The target is a bacterial L-fucose mutarotase: MPRLYYALDLRDDPAAIAEYEDWHRPGVVWPEVVASIRAAGIEDMEIFRTGNRLVMMVQVPDGYDAGSRRAADADNPRVQAWEGLMDRYQQRLPWARPGEKWVPMRGIFSLKEALAGSGTTPRSGGADG

The starting binder is a nanobody, numbered sequentially along its chain: QVQLVESGGGLVQTGDSLRLSCAASGRTFIIAAMGWFRQAPGKERELVAAISWSDGDTYYADFAKGRFTISRDNAKNMLYLRMSSLKPEDTAVYYCAAFITFLGFRLSPSADYWGQGTQVTVSS

Folding the sequences together gives this model.
Amino acid sequence: MPRLYYALDLRDDPAAIAEYEDWHRPGVVWPEVVASIRAAGIEDMEIFRTGNRLVMMVQVPDGYDAGSRRAADADNPRVQAWEGLMDRYQQRLPWARPGEKWVPMRGIFSLKEALAGSGTTPRSGGADG
Amino acid sequence: QVQLVESGGGLVQTGDSLRLSCAASGRTFIIAAMGWFRQAPGKERELVAAISWSDGDTYYADFAKGRFTISRDNAKNMLYLRMSSLKPEDTAVYYCAAFITFLGFRLSPSADYWGQGTQVTVSS
Repeated sequence: MPRLYYALDLRDDPAAIAEYEDWHRPGVVWPEVVASIRAAGIEDMEIFRTGNRLVMMVQVPDGYDAGSRRAADADNPRVQAWEGLMDRYQQRLPWARPGEKWVPMRGIFSLKEALAGSGTTPRSGGADG
Repeated sequence: QVQLVESGGGLVQTGDSLRLSCAASGRTFIIAAMGWFRQAPGKERELVAAISWSDGDTYYADFAKGRFTISRDNAKNMLYLRMSSLKPEDTAVYYCAAFITFLGFRLSPSADYWGQGTQVTVSS
């Protein structure tokens, strides 16, 4: 169940930030956008804010084939309209590549990997592995 | 959904110029950015240049700066790469690539659509 993380800014304007948050409240976010997220095979999605900085988590199934699911999602005019609305509030990060809004984040630490790399070797008679 | 066809490759000499073209067709309104990649034999594919489809913002790899120019024609759905002062190390297959987004983000770390590539060979 891989989790993908992205960063983006909002314009540093308290009123714009409040409006952006209002658009994402349950019952306010467009049902077509929510349906499109599910149709893309996304298992979960969360957005967090601190100041004008956003972090988004996207969870997908193991072995997720983004290519085949892109085709189904890219044809939704309501999703395109939603993106146009979001553009009013969003501000690109300085290091965003051409065409990027949400910038992928690189993982720099994993507790699970650190614990696995601590020299744990499977032993007979117990947790073989 | 999006088809990409490159053209303009060929054999040239050191110091020559060459222009690559890429025709995009299909659902081109979903394209957020396009770019050129290249792959020399035995090497990993590398980004050469990219351009935002909406605002024309560009990126160039260090080896391309000052020698290569990426441009677009949105009305014709064409992407171009003008390469000048070509060197033997520029010899590679050049690929046109398109990046799409879903809700403003990419689910894949690589480009979403690729052309079949066009060979550029620069002789000494």

All structures and outcomes here are computer predictions, and none is a laboratory measurement.

## Mutant 1: D112T

What does D112T, in the binder's CDR3, do to predicted binding?

Result: The mutant scores far below the starting design. Asp112 forms a salt bridge with Arg70 in a target helix, whereas the neutral threonine finds no consistent partner. Losing that charge pair probably accounts for much of the drop, and binder Arg106 also ends up near the similarly charged target Arg97.

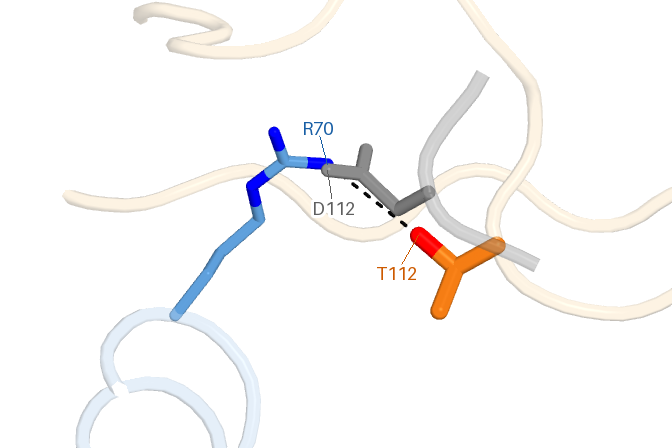
D112T beside target Arg70, with the old side chain gray, the new one orange and target residues blue. Here and below, any dashes link polar atoms that lie close in one sampled model; the text follows the consensus of the predictions, so the two can differ.

## Mutant 2: F105I

How does F105I, also in CDR3, compare with the starting design?

Result: Predicted binding is stronger, and this mutant becomes the parent sequence. Phe105 lies against target Tyr6, Met45, Met56, Val58 and Trp102. The smaller isoleucine keeps only Tyr6, Met56 and Trp102, and the binder shifts. Its Ser52 gains hydrogen bonds to target Arg92 and the Gly99 backbone, and its Phe29 meets target Pro77, while Ile30, Ser52 and Tyr59 lose some packing. A compact hydrophobic side chain may let the whole binder settle more favorably.

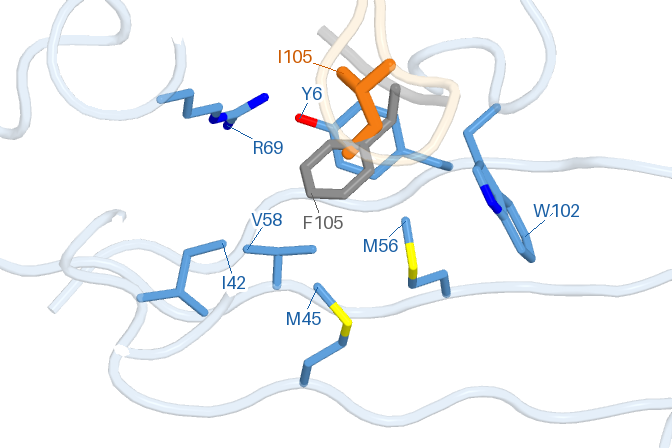
F105I among target residues including Tyr6, Met45, Met56, Val58 and Trp102.

## Mutant 3: A33G

What follows from removing a methyl group in CDR1 with A33G?

Result: The change is predicted to improve binding and joins F105I in the parent sequence. Ala33 rests on Pro98 in a target loop, while glycine only grazes target Gly99. No new contact explains the gain, though extra room or backbone freedom beside this loop may help.

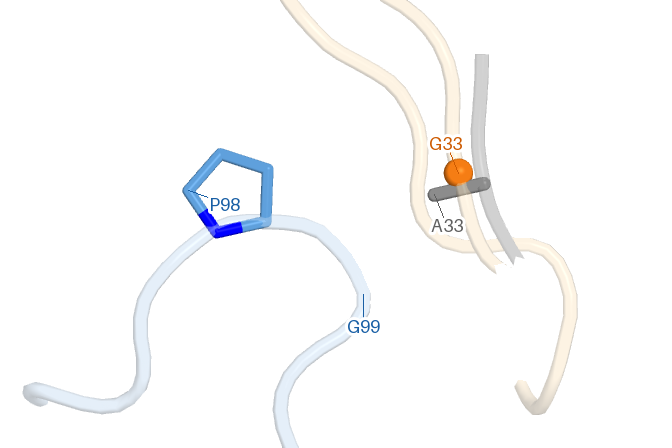
A33G next to target Pro98 and Gly99.

## Mutant 4: L103R

How does the binder fare with L103R in CDR3?

Result: It scores far below the parent sequence. Leu103 nestles against target Ile37, Val79 and Glu83, all in helices. With arginine, the binder cannot be placed reliably, so its new contacts are unknown. A long, charged side chain probably suits this largely hydrophobic patch poorly, even with a glutamate nearby.

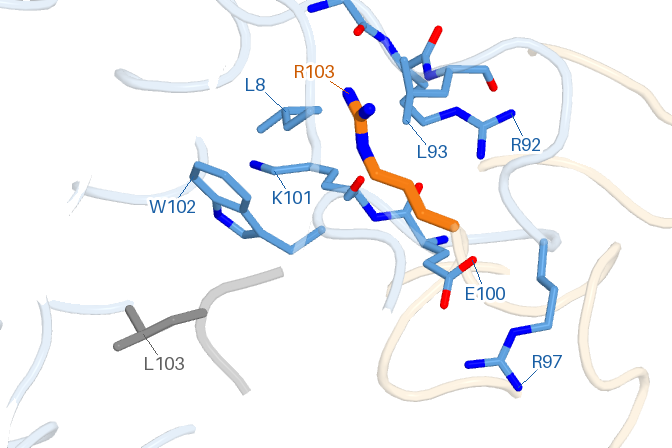
L103R overlaid on the parent's pose, with target residues including Arg92, Glu100 and Trp102.

## Mutant 5: R106P

What is the effect of R106P in CDR3?

Result: Predicted binding is much weaker. Although Arg106 sits near the positive charge of target Arg97, it packs against that residue and Glu100 and hydrogen-bonds to the Pro98 backbone. Proline touches only target Pro104. Binder Ser52 picks up packing on Pro98, but Ser52 and Gly104 lose their hydrogen bonds to target Gly99 and Lys101, respectively. Proline lacks arginine's reach and hydrogen-bond donors, and it may also distort CDR3.

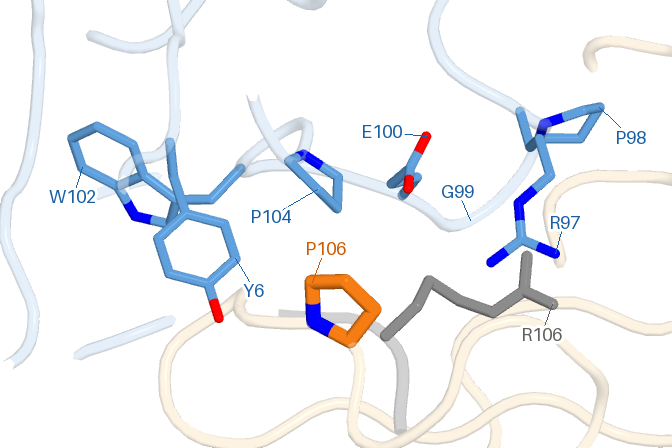
R106P with target Arg97, Pro98, Glu100 and Pro104.

## Mutant 6: R106D

What happens when R106D reverses the charge at the same position?

Result: This change is predicted to impair binding severely, leaving no dependable binding orientation. Aspartate might seem a natural partner for target Arg97, but it is short, cannot donate the hydrogen bond to Pro98 and could repel Glu100. Both mutants at this position suggest that arginine's contacts outweigh the cost of its like-charged neighbor.

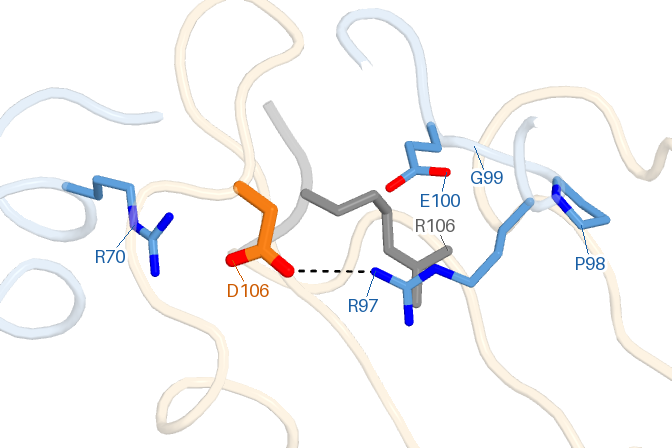
R106D with target Arg70 and the stretch from Arg97 to Glu100.

## Mutant 7: F29Y

What does adding a hydroxyl group in CDR1 with F29Y do?

Result: The mutant scores above the parent sequence, so F29Y is carried forward with F105I and A33G. Phe29 contacts target Asp75 and Gln80, and tyrosine keeps only Gln80. A more polar ring may suit these polar surroundings, but the contacts alone do not explain the improvement.

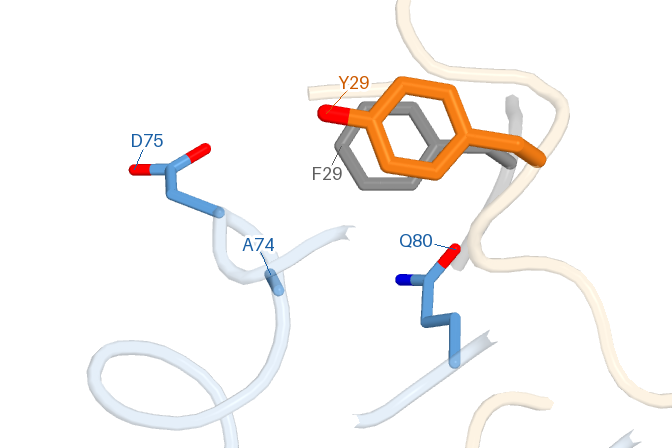
F29Y near target Ala74, Asp75 and Gln80.

## Mutant 8: T101H

How does T101H, in CDR3, affect the prediction?

Result: Predicted binding becomes far weaker, and the binder's placement is uncertain. Thr101 only brushes target Asp73 and Gly99, so lost contacts explain little. The larger histidine ring may crowd the interface or disturb the shape of CDR3.

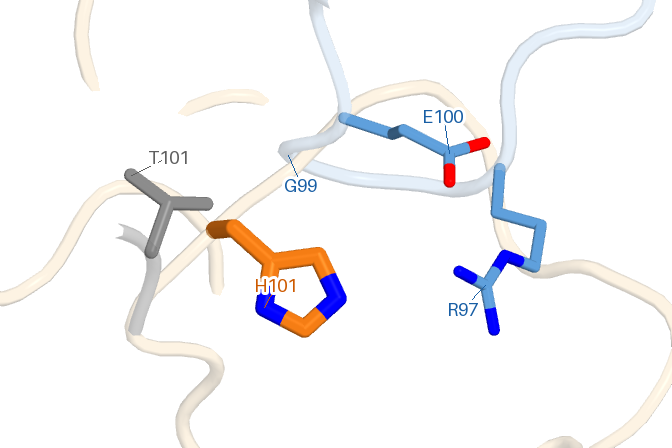
T101H superimposed on the parent's pose, near target Arg97, Gly99 and Glu100.

## Mutant 9: Y29T

How does Y29T, in CDR1, compare with the parent sequence?

Result: It scores below the parent, and Tyr29 stays. Tyrosine lies against target Gln80, which threonine scarcely reaches. Both carry a hydroxyl, so that group alone seems insufficient. The ring probably supplies the reach and surface needed for packing.

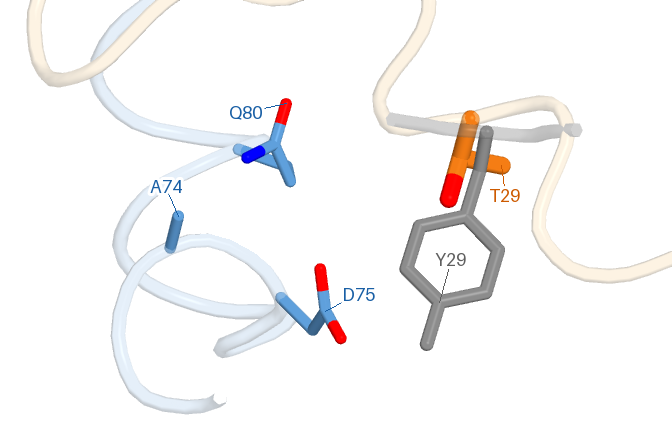
Y29T beside target Ala74, Asp75 and Gln80.

## Mutant 10: L107G

What comes of removing a CDR3 side chain with L107G?

Result: The change is predicted to impair binding greatly, and no reliable complex emerges. Leu107 packs against Arg69 and Arg70 in a target helix. Arginine's hydrocarbon stem can make a good partner for leucine. Glycine offers no such surface and may also loosen the loop.

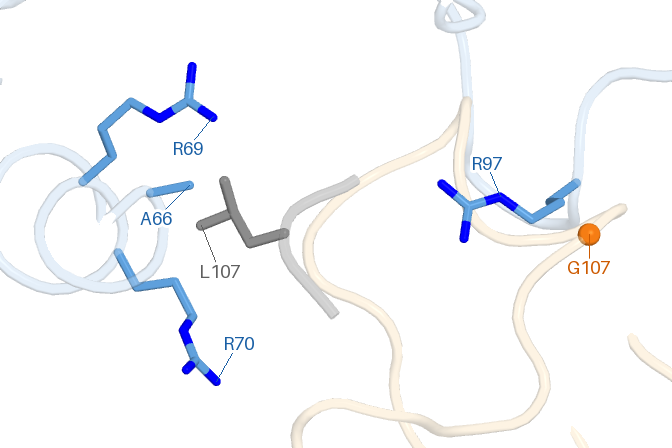
L107G laid over the parent's pose, with target Ala66, Arg69, Arg70 and Arg97.

## Mutant 11: G104T

What does adding a CDR3 side chain with G104T do?

Result: The mutant scores far below the parent sequence and has no trustworthy pose. Gly104 interacts through its backbone, hydrogen-bonding to target Glu83 and to the backbones of target Lys101 and Trp102. Such a close approach may leave no space for a branched side chain.

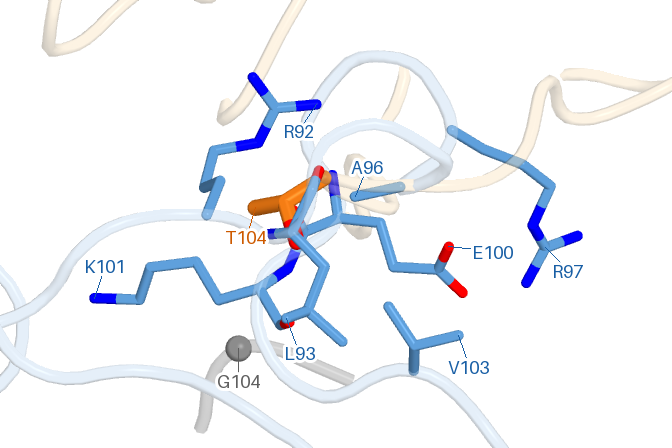
G104T overlaid on the parent's pose, with target residues including Arg97, Glu100 and Lys101.

## Mutant 12: G104F

How does an aromatic residue fare there, with G104F?

Result: Predicted binding is much weaker, and the orientation is unresolved. A ring could in principle pack against target Trp102, but its bulk probably keeps the binder's backbone from making the hydrogen bonds that glycine allows.

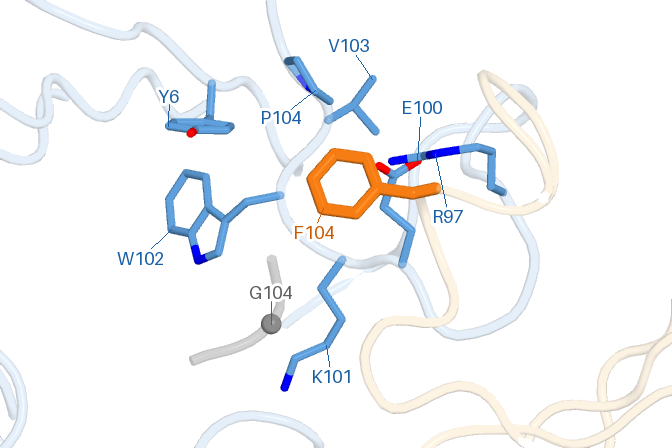
G104F superimposed on the parent's pose, with target residues including Tyr6, Lys101 and Trp102.

## Mutant 13: G104D

What is the effect of a negative charge there, with G104D?

Result: This mutant falls far below the parent sequence, with no dependable placement. Aspartate could repel target Glu83, one of glycine's partners. Neutral replacements also score poorly, however, so charge is unlikely to be the whole explanation.

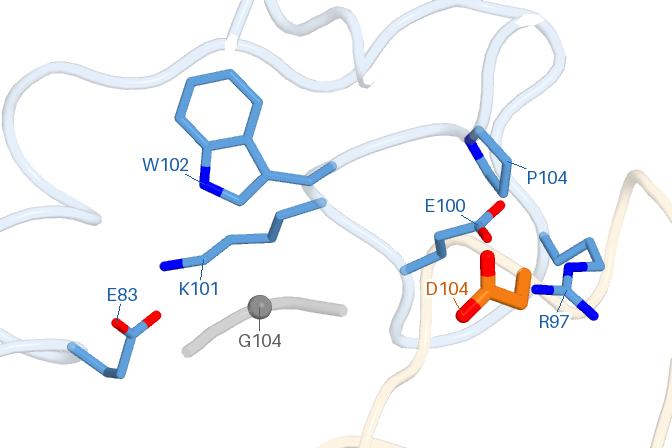
G104D laid over the parent's pose, with target residues including Glu83, Lys101 and Trp102.

## Mutant 14: G104S

How does the small polar replacement G104S compare?

Result: Serine is also predicted to impair binding severely and leaves the pose uncertain. Small, branched, aromatic and acidic side chains all score poorly here. The backbone hydrogen bonds probably depend on a very tight fit, or on a backbone shape that glycine adopts most easily.

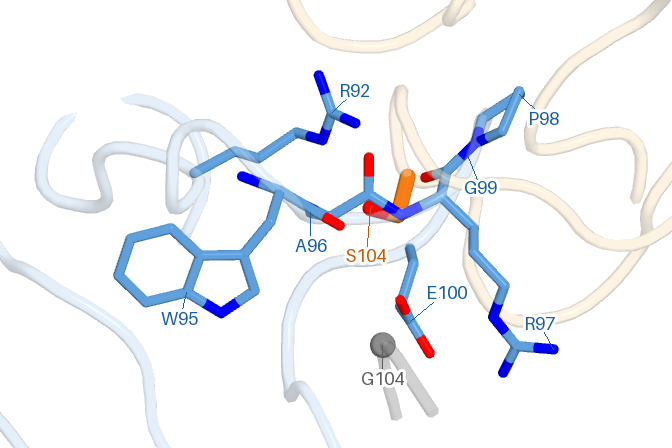
G104S overlaid on the parent's pose, with target residues including Arg92, Arg97 and Glu100.

## Mutant 15: S52V

What happens with S52V in CDR2?

Result: Predicted binding is far weaker. Ser52 packs against target Arg92 and hydrogen-bonds to it and to the Gly99 backbone. Valine has no hydroxyl and simply rests on target Pro98 and Gly99. Elsewhere, binder Arg27 loses its salt bridge to target Asp75, and binder Phe102 trades target Arg69 and Asp73 for Ala74. New packing by binder Tyr29 and Tyr59 does not compensate, which suggests that serine's hydrogen bonds help position the whole binder.

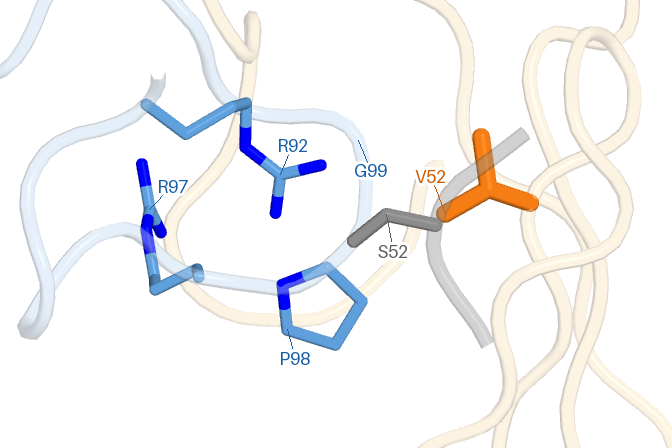
S52V with target Arg92, Arg97, Pro98 and Gly99.

## Mutant 16: F102L

What does F102L, in CDR3, do to predicted binding?

Result: The mutant scores far below the parent sequence. Binder Phe102 spans target Ser36, Ala40, Ile42, Arg69 and Asp73, while leucine instead meets Ala71 and Ala74. Binder Leu107 also loses target Arg69, and the salt bridge from Asp112 to target Arg70 disappears. The broad ring seems to anchor CDR3 in a way that leucine cannot.

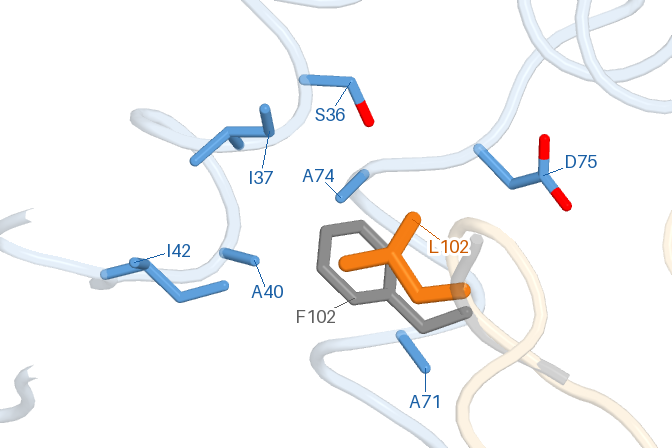
F102L among target residues including Ser36, Ala40, Ile42, Ala71 and Ala74.

## Mutant 17: S52R

How does the binder fare with S52R in CDR2?

Result: Predicted binding is much weaker, and no convincing pose is found. Arginine brings bulk and positive charge to where serine hydrogen-bonds with target Arg92 and Gly99. Together with the valine mutant, this points to a need for a small polar side chain.

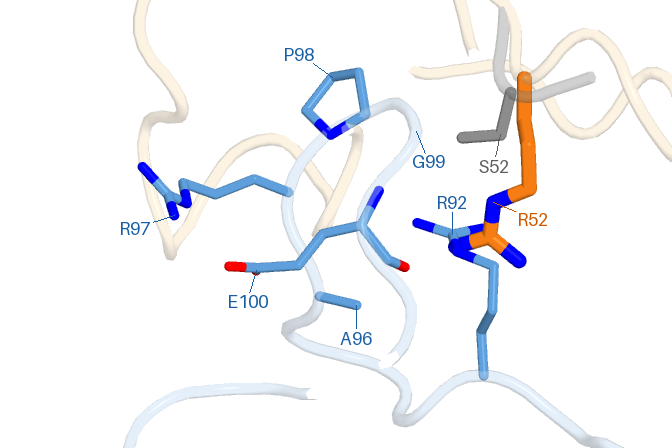
S52R superimposed on the parent's pose, with target Arg92 and the stretch from Ala96 to Glu100.

## What the predictions favor

The best design carries F29Y, A33G and F105I. It scores far above the starting design, and its interface is predicted with confidence.

Its sequence is: QVQLVESGGGLVQTGDSLRLSCAASGRTYIIAGMGWFRQAPGKERELVAAISWSDGDTYYADFAKGRFTISRDNAKNMLYLRMSSLKPEDTAVYYCAAFITFLGIRLSPSADYWGQGTQVTVSS

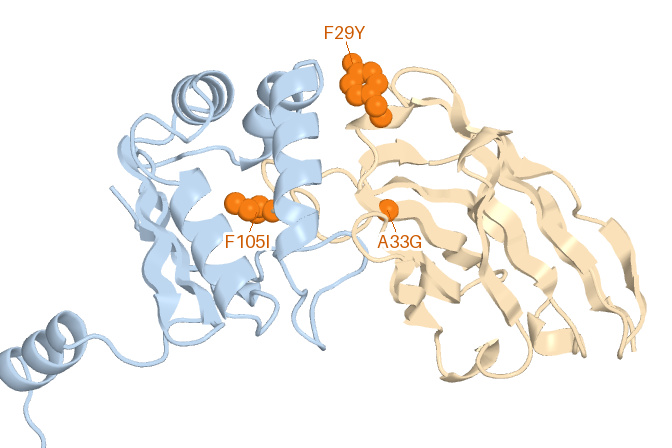
The final complex, with the target pale blue, the binder pale orange and side chains that differ from the start as orange spheres.

The predictions place much of the interface on CDR3. They favor a broad ring at binder position 102, against target Ser36, Ala40 and Ile42, and leucine at 103, against target Ile37 and Val79. Glycine at 104 allows backbone hydrogen bonds to target Glu83, Lys101 and Trp102. At 105, the compact isoleucine outscores phenylalanine beside target Tyr6, Met56 and Trp102. Binder Arg106 reaches along the target loop around Pro98, Leu107 packs on target Arg69 and Arg70, and Asp112 pairs with Arg70.

Outside CDR3, the predictions favor tyrosine at 29 against target Gln80, glycine at 33, and serine at 52 to hydrogen-bond with target Arg92 and Gly99. Salt bridges from binder Arg27 to target Asp75, and from binder Asp55 and Asp57 to target Arg92, add to the modelled interface, although these positions are not varied.

The predictions disfavor every side chain tried at 104, added bulk at 52 or 101, and arginine at 103. They also argue against shrinking the side chains at 29, 102 or 107, replacing Arg106 with proline or aspartate, and giving up the negative charge at 112.